# Nanobody variants against a Phyllobacteriaceae integrase

Target, an integrase from Phyllobacteriaceae (possibly one domain of it): MAFEGLKLVAAPKQAPTDPASKRRQRLIMQIDHQLYMAEPENVGRKFRGRWWTIDLDGKPTLSIKYGKVPLELAKGKHAIACSDMTGVVDALKKAREAAIEGTFDSQLTVVSEQVRARFKKGR

Starting binder, a nanobody (VHH) of 117 residues: QLQLVESGGGLVQAGGSMRLSCAASGSITDYIMGWHRQAPGKQRELVAAIKGDRTKYDDSVKGRFTISRDNTKNTVYLQMNSLKVEDTAVYYCARGGGNGEYGYKYWGQGTQVTVSS

This is the structural model for those sequences.
Amino acid sequence: MAFEGLKLVAAPKQAPTDPASKRRQRLIMQIDHQLYMAEPENVGRKFRGRWWTIDLDGKPTLSIKYGKVPLELAKGKHAIACSDMTGVVDALKKAREAAIEGTFDSQLTVVSEQVRARFKKGR
Amino acid sequence: QLQLVESGGGLVQAGGSMRLSCAASGSITDYIMGWHRQAPGKQRELVAAIKGDRTKYDDSVKGRFTISRDNTKNTVYLQMNSLKVEDTAVYYCARGGGNGEYGYKYWGQGTQVTVSS
């Protein structure tokens, strides 16, 4: 038997996760994917869905997104001007800590309801 | 690898005009292209940049310099009008890395522009 010597068990049942916890987890996972794409060995690869764009002076501007929606970071501010990719990584790490602490939770609820309202109306 | 070759520099009197060219050995179509300059004893600075239809100019050259590109020739131009002694510098052509890379990754050897009074 290929699994001889291993204790085989049924798949564990998971407790239900409320929608707010799922939204927070999704944001954190998306931030981690952005951190992966921002690693020096990955930055030049052809990825879709990067949260930063390169200005004409060669400098990155980062947004923290849920789906396609940039989150508000301060009153009226939805992006972070960075001087280099080290700044992008630092900003992503700060956003990750903020997400863990629940800083975006109310925005995530609002954004989720707006997307659902658009879907119900037929897009 | 990608090579960038500047040409068109030289000596010009103040008030005069000059056009620089930058020939690339590969495509420039989807990349930021920029002209930088370095005067003696100073740091290299961005003069003008272009990507698609968007352009940016240093305040010191606005209204006097024009960046343009010909994607079919993989060539970028800098038209410099109303030249001043302060424009004296080595001018470098540069291309961004693309794919989310910051900064200008590829550089030419430079062409000297000298503006005499």

The site on the target combines the loop residues V43 to K46 and R50, the strand residues W52, I54, D55, G58 and P60, a short loop carrying L56 and D57, and M85 in a helix. In the starting design, the binder's CDR1 and CDR2 loops gather around target L56, while CDR3 runs across the site and forms hydrogen bonds involving the backbone. Residues are numbered sequentially along each chain, not by an antibody scheme.

All structures and outcomes here come from computation, and none from experiment. Each round edits the running best, at first the starting design, and is compared with it.

## The target's L56 loop and its neighbors

What does K56D in CDR2 do? Predicted binding is reduced. Binder K56 lies against target L56 and forms a salt bridge with target D57, while the aspartate variant cannot be placed reliably. A likely reason is that an attractive pair of charges becomes a repulsive one.

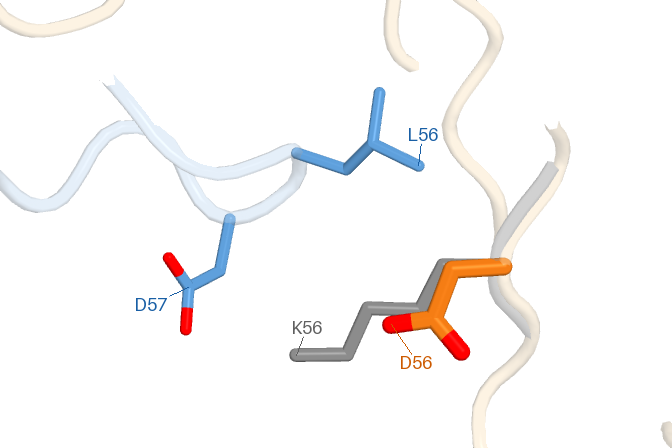
K56D laid onto the earlier design's pose, with the old side chain in gray, the new one in orange, and target L56 and D57 in blue. The close-ups each come from a single predicted structure, whose polar contacts are dashed; the text follows the consensus of the predictions, so the two can differ.

How does the design respond to I32N in CDR1 with N99S in CDR3? The pair is disfavored by the calculation. Binder I32 makes hydrophobic contact with target I54 and L56, and binder N99 hydrogen-bonds to the backbone of target G44 and, through its own backbone, to R50. No dependable arrangement emerges for the variant. Asparagine may be too polar for the hydrophobic patch, or serine too short to reach G44.

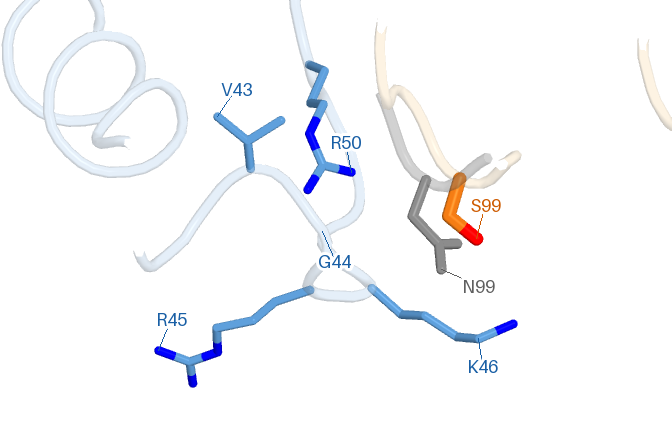
N99S beside target V43, G44, R45, K46 and R50.

What follows from Y102N in CDR3? Predicted binding is improved, and this variant becomes the running best. Asparagine meets the same target residues as tyrosine, namely P60, D84 and M85. Elsewhere, binder R54 gains a salt bridge with target D55 and contact with L56, binder N99 reaches target K46, and binder E101 loses touch with target G44. The smaller side chain may let the binder settle differently across the site.

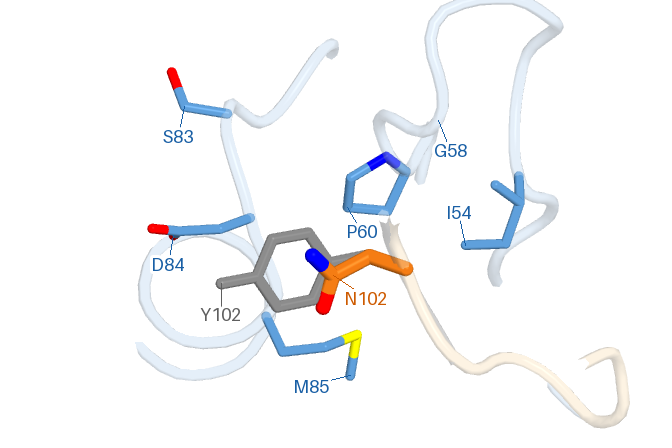
Y102N with target P60, D84 and M85 among the surrounding residues.

What happens when I32M is combined with A49Y in CDR2? The modelled interaction gets much weaker. Binder I32 and A49 both rest against target L56, with I32 also touching I54, and the variant's position is uncertain. A tyrosine ring may not fit where a methyl group sits, and flexible methionine may fill the isoleucine's place poorly. This round cannot separate the two effects.

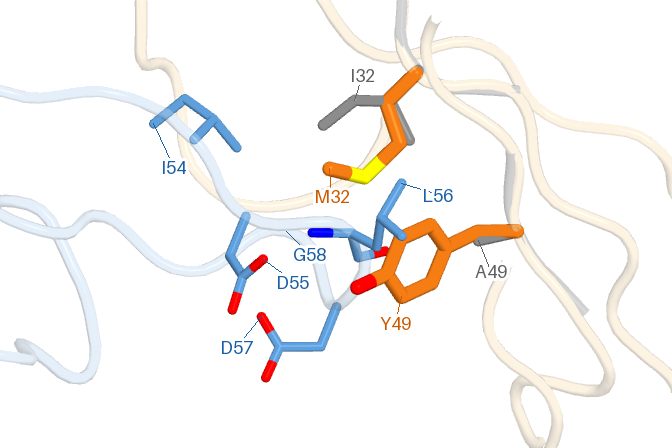
I32M and A49Y laid onto the earlier design's pose, beside target I54 through G58.

## CDR3 along target V43, W52 and G58

How does E101D in CDR3 fare? It is predicted to be very harmful. Binder E101 leans on target V43, and the calculation finds no convincing placement with aspartate there. Because the charge is unchanged, the extra methylene of glutamate may be what matters, supplying reach and some nonpolar surface against the valine.

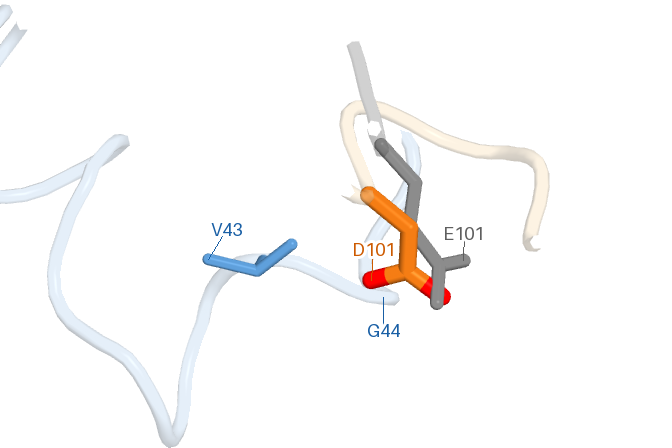
E101D next to target V43 and G44.

What about I32K together with G100F in CDR3? Predicted binding is greatly reduced. In the running best, I32 contacts target I54 and L56, and the backbone of G100 hydrogen-bonds to target W52. The variant has no trustworthy pose. A charge against hydrophobic residues could be costly, as could a large ring where the binder's backbone approaches the target.

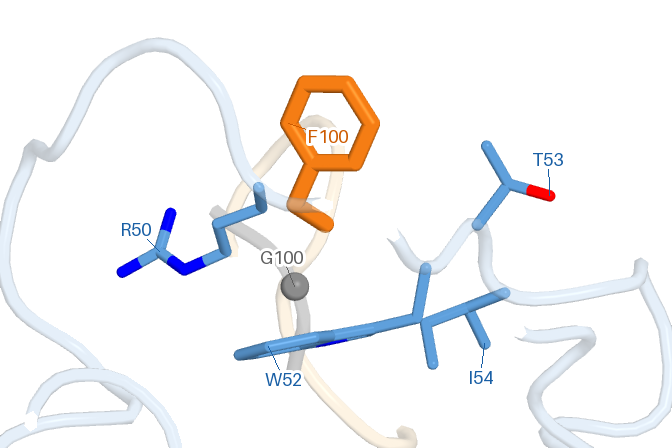
G100F near target R50, W52, T53 and I54.

How do R54E in CDR2 and E101Y act together? They are strongly disfavored by the calculation. Binder R54 pairs with target D55 and touches L56, while E101 touches target V43. The new contacts cannot be read with confidence. Reversing the charge plausibly repels D55, and tyrosine may be too bulky beside V43, but neither edit is tested alone.

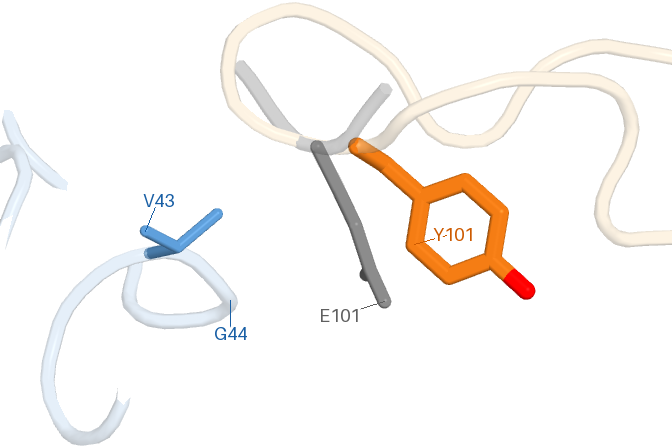
E101Y beside target V43 and G44.

What does G100V do by itself? The modelled interaction gets weaker. The variant is not placed securely enough to tell whether the backbone hydrogen bond to target W52 survives. Glycine can adopt backbone angles that are difficult for other residues, especially branched valine, so the loop may lose a shape it needs here.

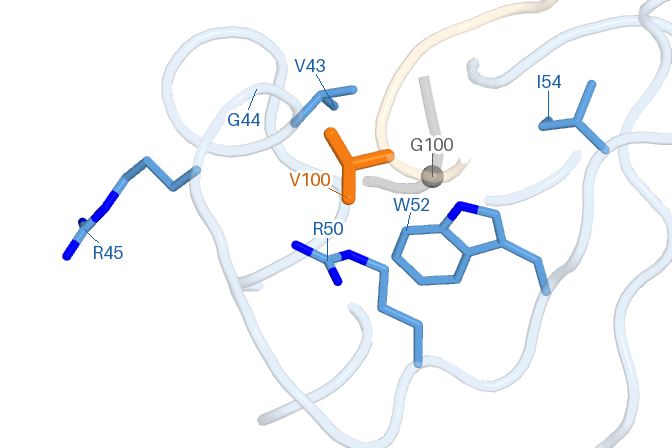
G100V among target V43, G44, R45, R50, W52 and I54.

And R54E paired with G100N? This combination is predicted to be very harmful. It alters both the binder arginine that pairs with target D55 and the glycine that bonds to target W52, and it yields no reliable model of the complex. Charge repulsion and a less pliable CDR3 are both reasonable explanations.

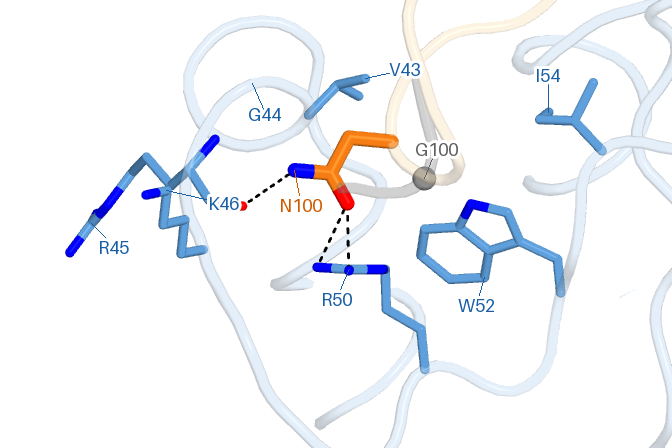
G100N with target V43 through K46, R50, W52 and I54.

What comes of I32L with G103R in CDR3? Predicted binding is sharply reduced. Binder G103 shares a backbone-to-backbone hydrogen bond with target G58, and I32 sits against target I54 and L56. Where the variant would sit is unclear. Such a close approach of backbones may leave little room for arginine, though leucine's different branching could also contribute. The running best still carries only Y102N.

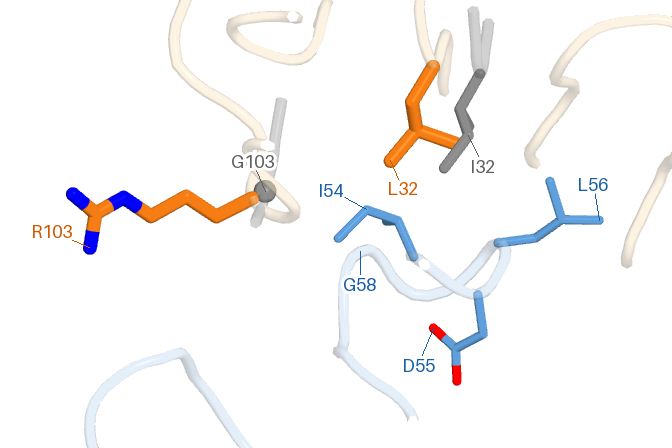
I32L and G103R alongside target I54, D55, L56 and G58.

## Around target G44 and I54

What is the effect of G98A in CDR3? Predicted binding is greatly improved, and the edit joins Y102N in the running best. Glycine only grazes target G44, and alanine only grazes V43 and G44, so direct contact explains little.

The changes lie mostly elsewhere. Binder G100 gains a backbone-to-backbone hydrogen bond with target V43, E101 regains contact with target G44, and K56 settles against target D57. Meanwhile, binder R54 leaves target D55 and L56, and N99 loses its backbone bond to target R50. Alanine restricts the backbone more than glycine does and may steady CDR3 in a useful shape.

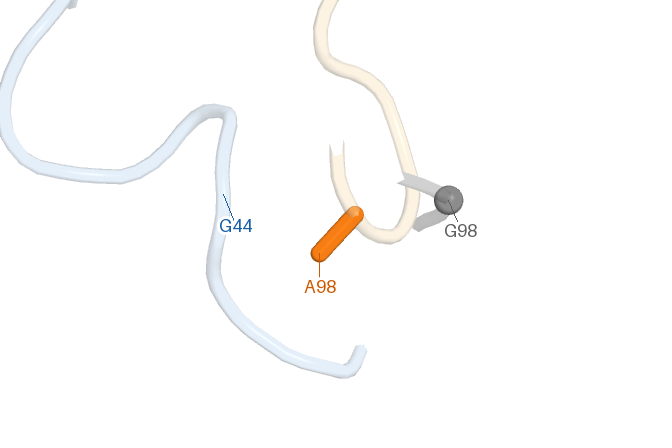
G98A next to target G44.

How does the design take A98P with N99E? The modelled interaction gets much weaker. Proline has no lasting contact with the target. Whereas N99 bonds to the backbone of target G44 and lies along G44, R45 and K46, glutamate merely brushes R50. The bond from binder G100 to target V43 also goes, as does the packing of K56 against target D57. Proline may distort the loop, or glutamate may fail to replace the hydrogen-bond-donating amide despite the positive charges nearby.

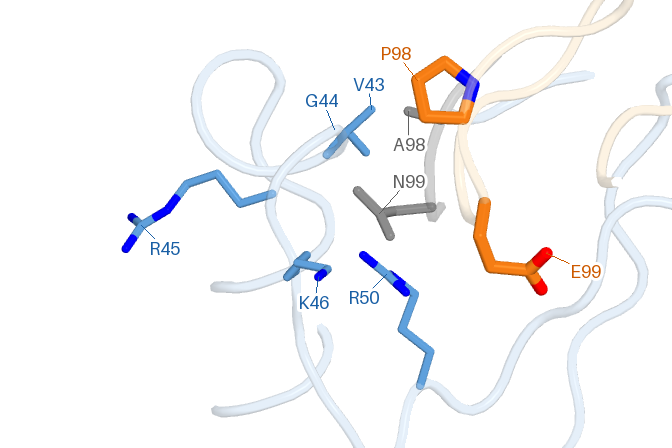
N99E and A98P facing target V43 through K46 and R50.

What results from K51R in CDR2 with N102P? The pair is favored by the calculation, and both edits enter the running best. Binder K51 has only faint contact with target L56, and R51 has similarly faint contact with I54 and L56. N102, which by now hydrogen-bonds to the backbone of target M85, touches P60, D84 and M85, while proline rests on I54 and M85.

Binder N99 recovers its backbone bond to target R50, although K56 loses its packing against D57 and G100 its bond to V43. Proline's compact nonpolar ring may suit the two hydrophobic residues and stiffen the loop, but the gain cannot be assigned to either edit alone.

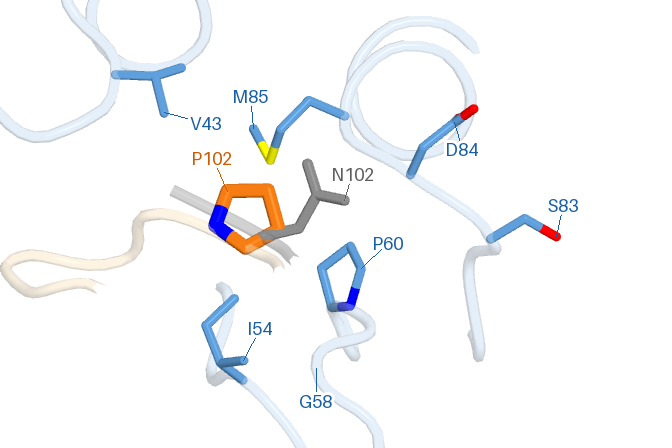
N102P amid target residues including I54, P60, D84 and M85.

## The target's W52 strand and M85

What does G100F do alone in this design? It is predicted to be very harmful. Phenylalanine keeps the backbone bond to target W52 and adds contact with R50, and binder K56 again lies against target D57. These contacts do not explain the loss. Strain from replacing glycine is a possible cause, consistent with the result for G100V.

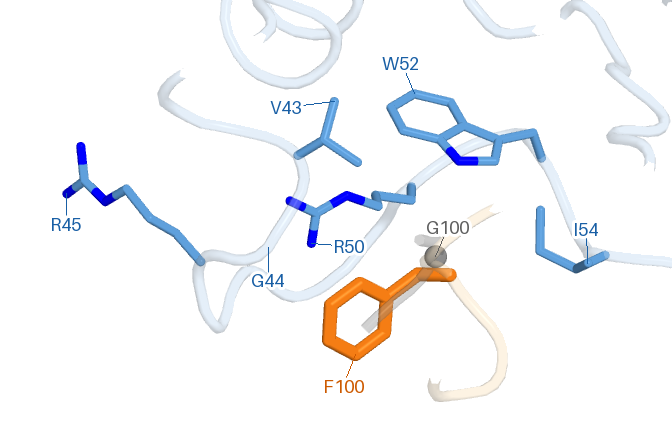
G100F surrounded by target V43, G44, R45, R50, W52 and I54.

How about T55V in CDR2 with G100Q? Predicted binding is greatly reduced. Binder position 55 only skims target L56 with either side chain. Glutamine retains the bond to target W52, adds another to its backbone and touches R50, while binder Y104 gains contact with target D57. Again, the added contacts do not account for the outcome. Losing glycine is a plausible cause, although T55V may share in it.

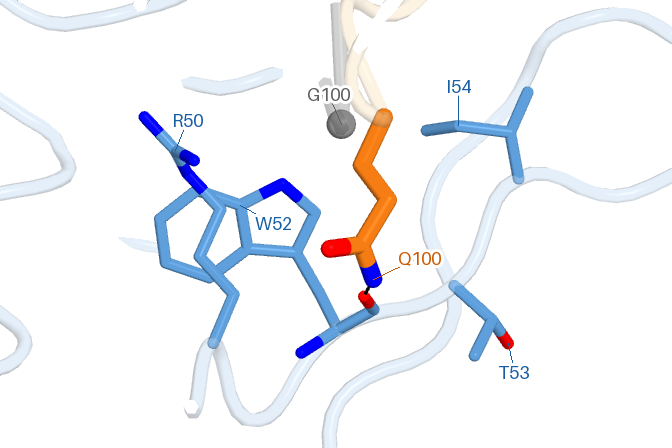
G100Q beside target R50, W52, T53 and I54.

Where does P102M lead? It is strongly disfavored by the calculation. Methionine gives up proline's contact with target I54 and lies against P60, D84 and M85, as tyrosine and asparagine do. Binder N99 also gains a backbone-to-backbone bond with target G44. Since asparagine outranks tyrosine and proline outranks methionine, this position appears to prefer a compact residue.

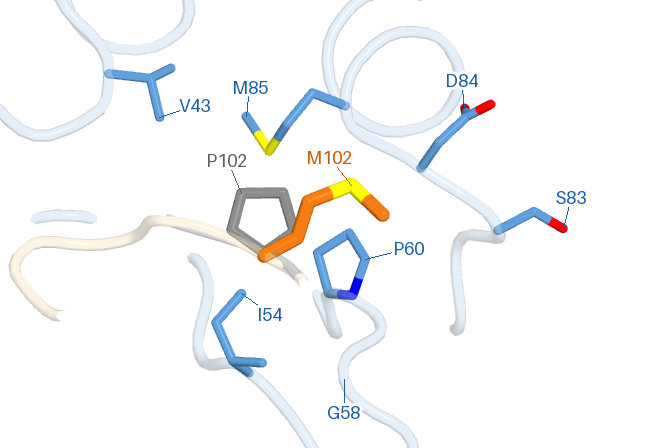
P102M with nearby target residues including I54, P60, D84 and M85.

## The target's G44 and L56 loops

What do I32S and N99I do together? The modelled interaction gets weaker. Serine loses the packing against target I54 and L56, keeping only a trace of contact with L56. Isoleucine at 99 loses the hydrogen bonds to target G44 and R50 and scarcely reaches either residue. Binder R51 gains contact with target L56, which apparently does not make up for less hydrophobic surface at one position and a missing amide at the other.

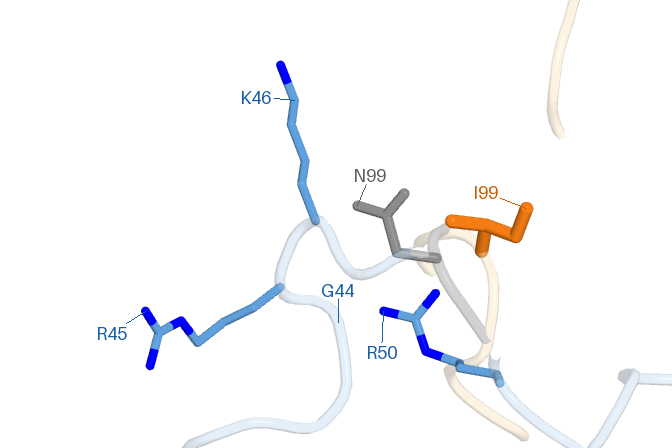
N99I opposite target G44, R45, K46 and R50.

How does K56S with N99S compare? Predicted binding is reduced, so neither edit is kept. At this stage binder K56 contacts only target L56, and serine does too. S99, however, loses asparagine's hydrogen bonds and makes only glancing contact with target G44, R45 and R50, while binder A98 comes to rest on G44. The contacts point toward position 99, though the loss of lysine's charge may also matter.

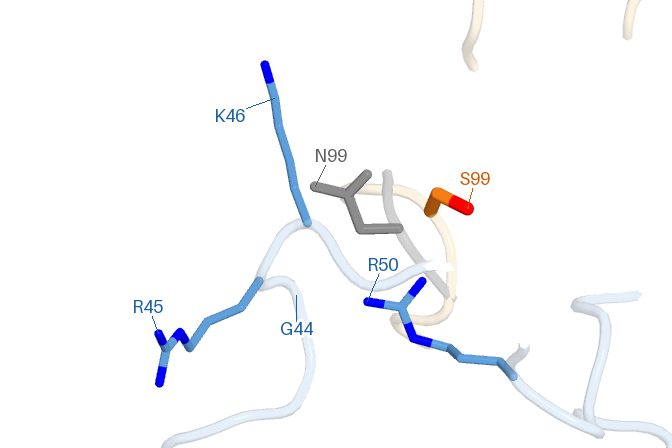
N99S near target G44, R45, K46 and R50.

## The whole interface

The best design overall: QLQLVESGGGLVQAGGSMRLSCAASGSITDYIMGWHRQAPGKQRELVAAIRGDRTKYDDSVKGRFTISRDNTKNTVYLQMNSLKVEDTAVYYCARGGANGEPGYKYWGQGTQVTVSS

It differs from the start by K51R, G98A and Y102P, and its predicted binding is greatly improved over the start. The interface is modelled with moderate confidence and also includes a contact between binder framework residue L46 and target D57.

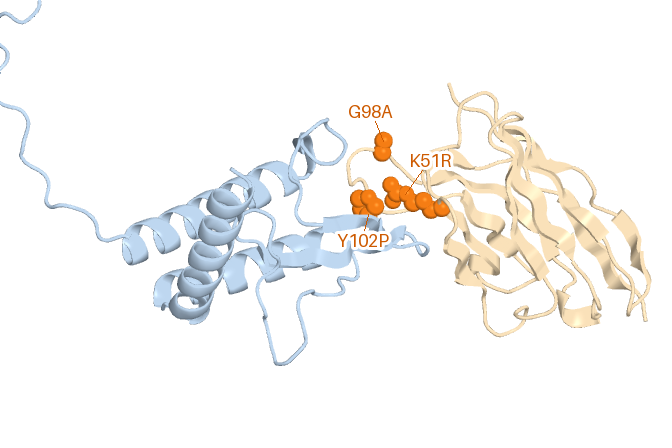
The whole final complex, with the target in pale blue, the binder in pale orange, and the side chains changed by K51R, G98A and Y102P as orange spheres.

The predictions favor a CDR3 that follows the target closely through backbone hydrogen bonds. That means asparagine at 99 for the target's G44 loop, glycine at 100 beside W52 and, on evidence from a paired edit only, glycine at 103 beside G58. Alanine is preferred to glycine at 98, glutamate to aspartate at 101 against V43, and a compact residue such as proline at 102 against I54 and M85. Binder Y104 bonds to the backbone of target L56, but no replacement is tested.

Around target I54 and L56, the favored binder keeps hydrophobic I32 and small A49, though both are changed only alongside other edits. It also keeps the positive residues R54 and K56 near the target's acidic D55 and D57, even though the final model shows no salt bridges there.

The predictions argue against acidic residues at binder positions 54 and 56, replacing glycine at 100, giving up the amide at 99, and long or bulky side chains at 102. On this target, they appear to reward a well-fitting loop more than additional contacts.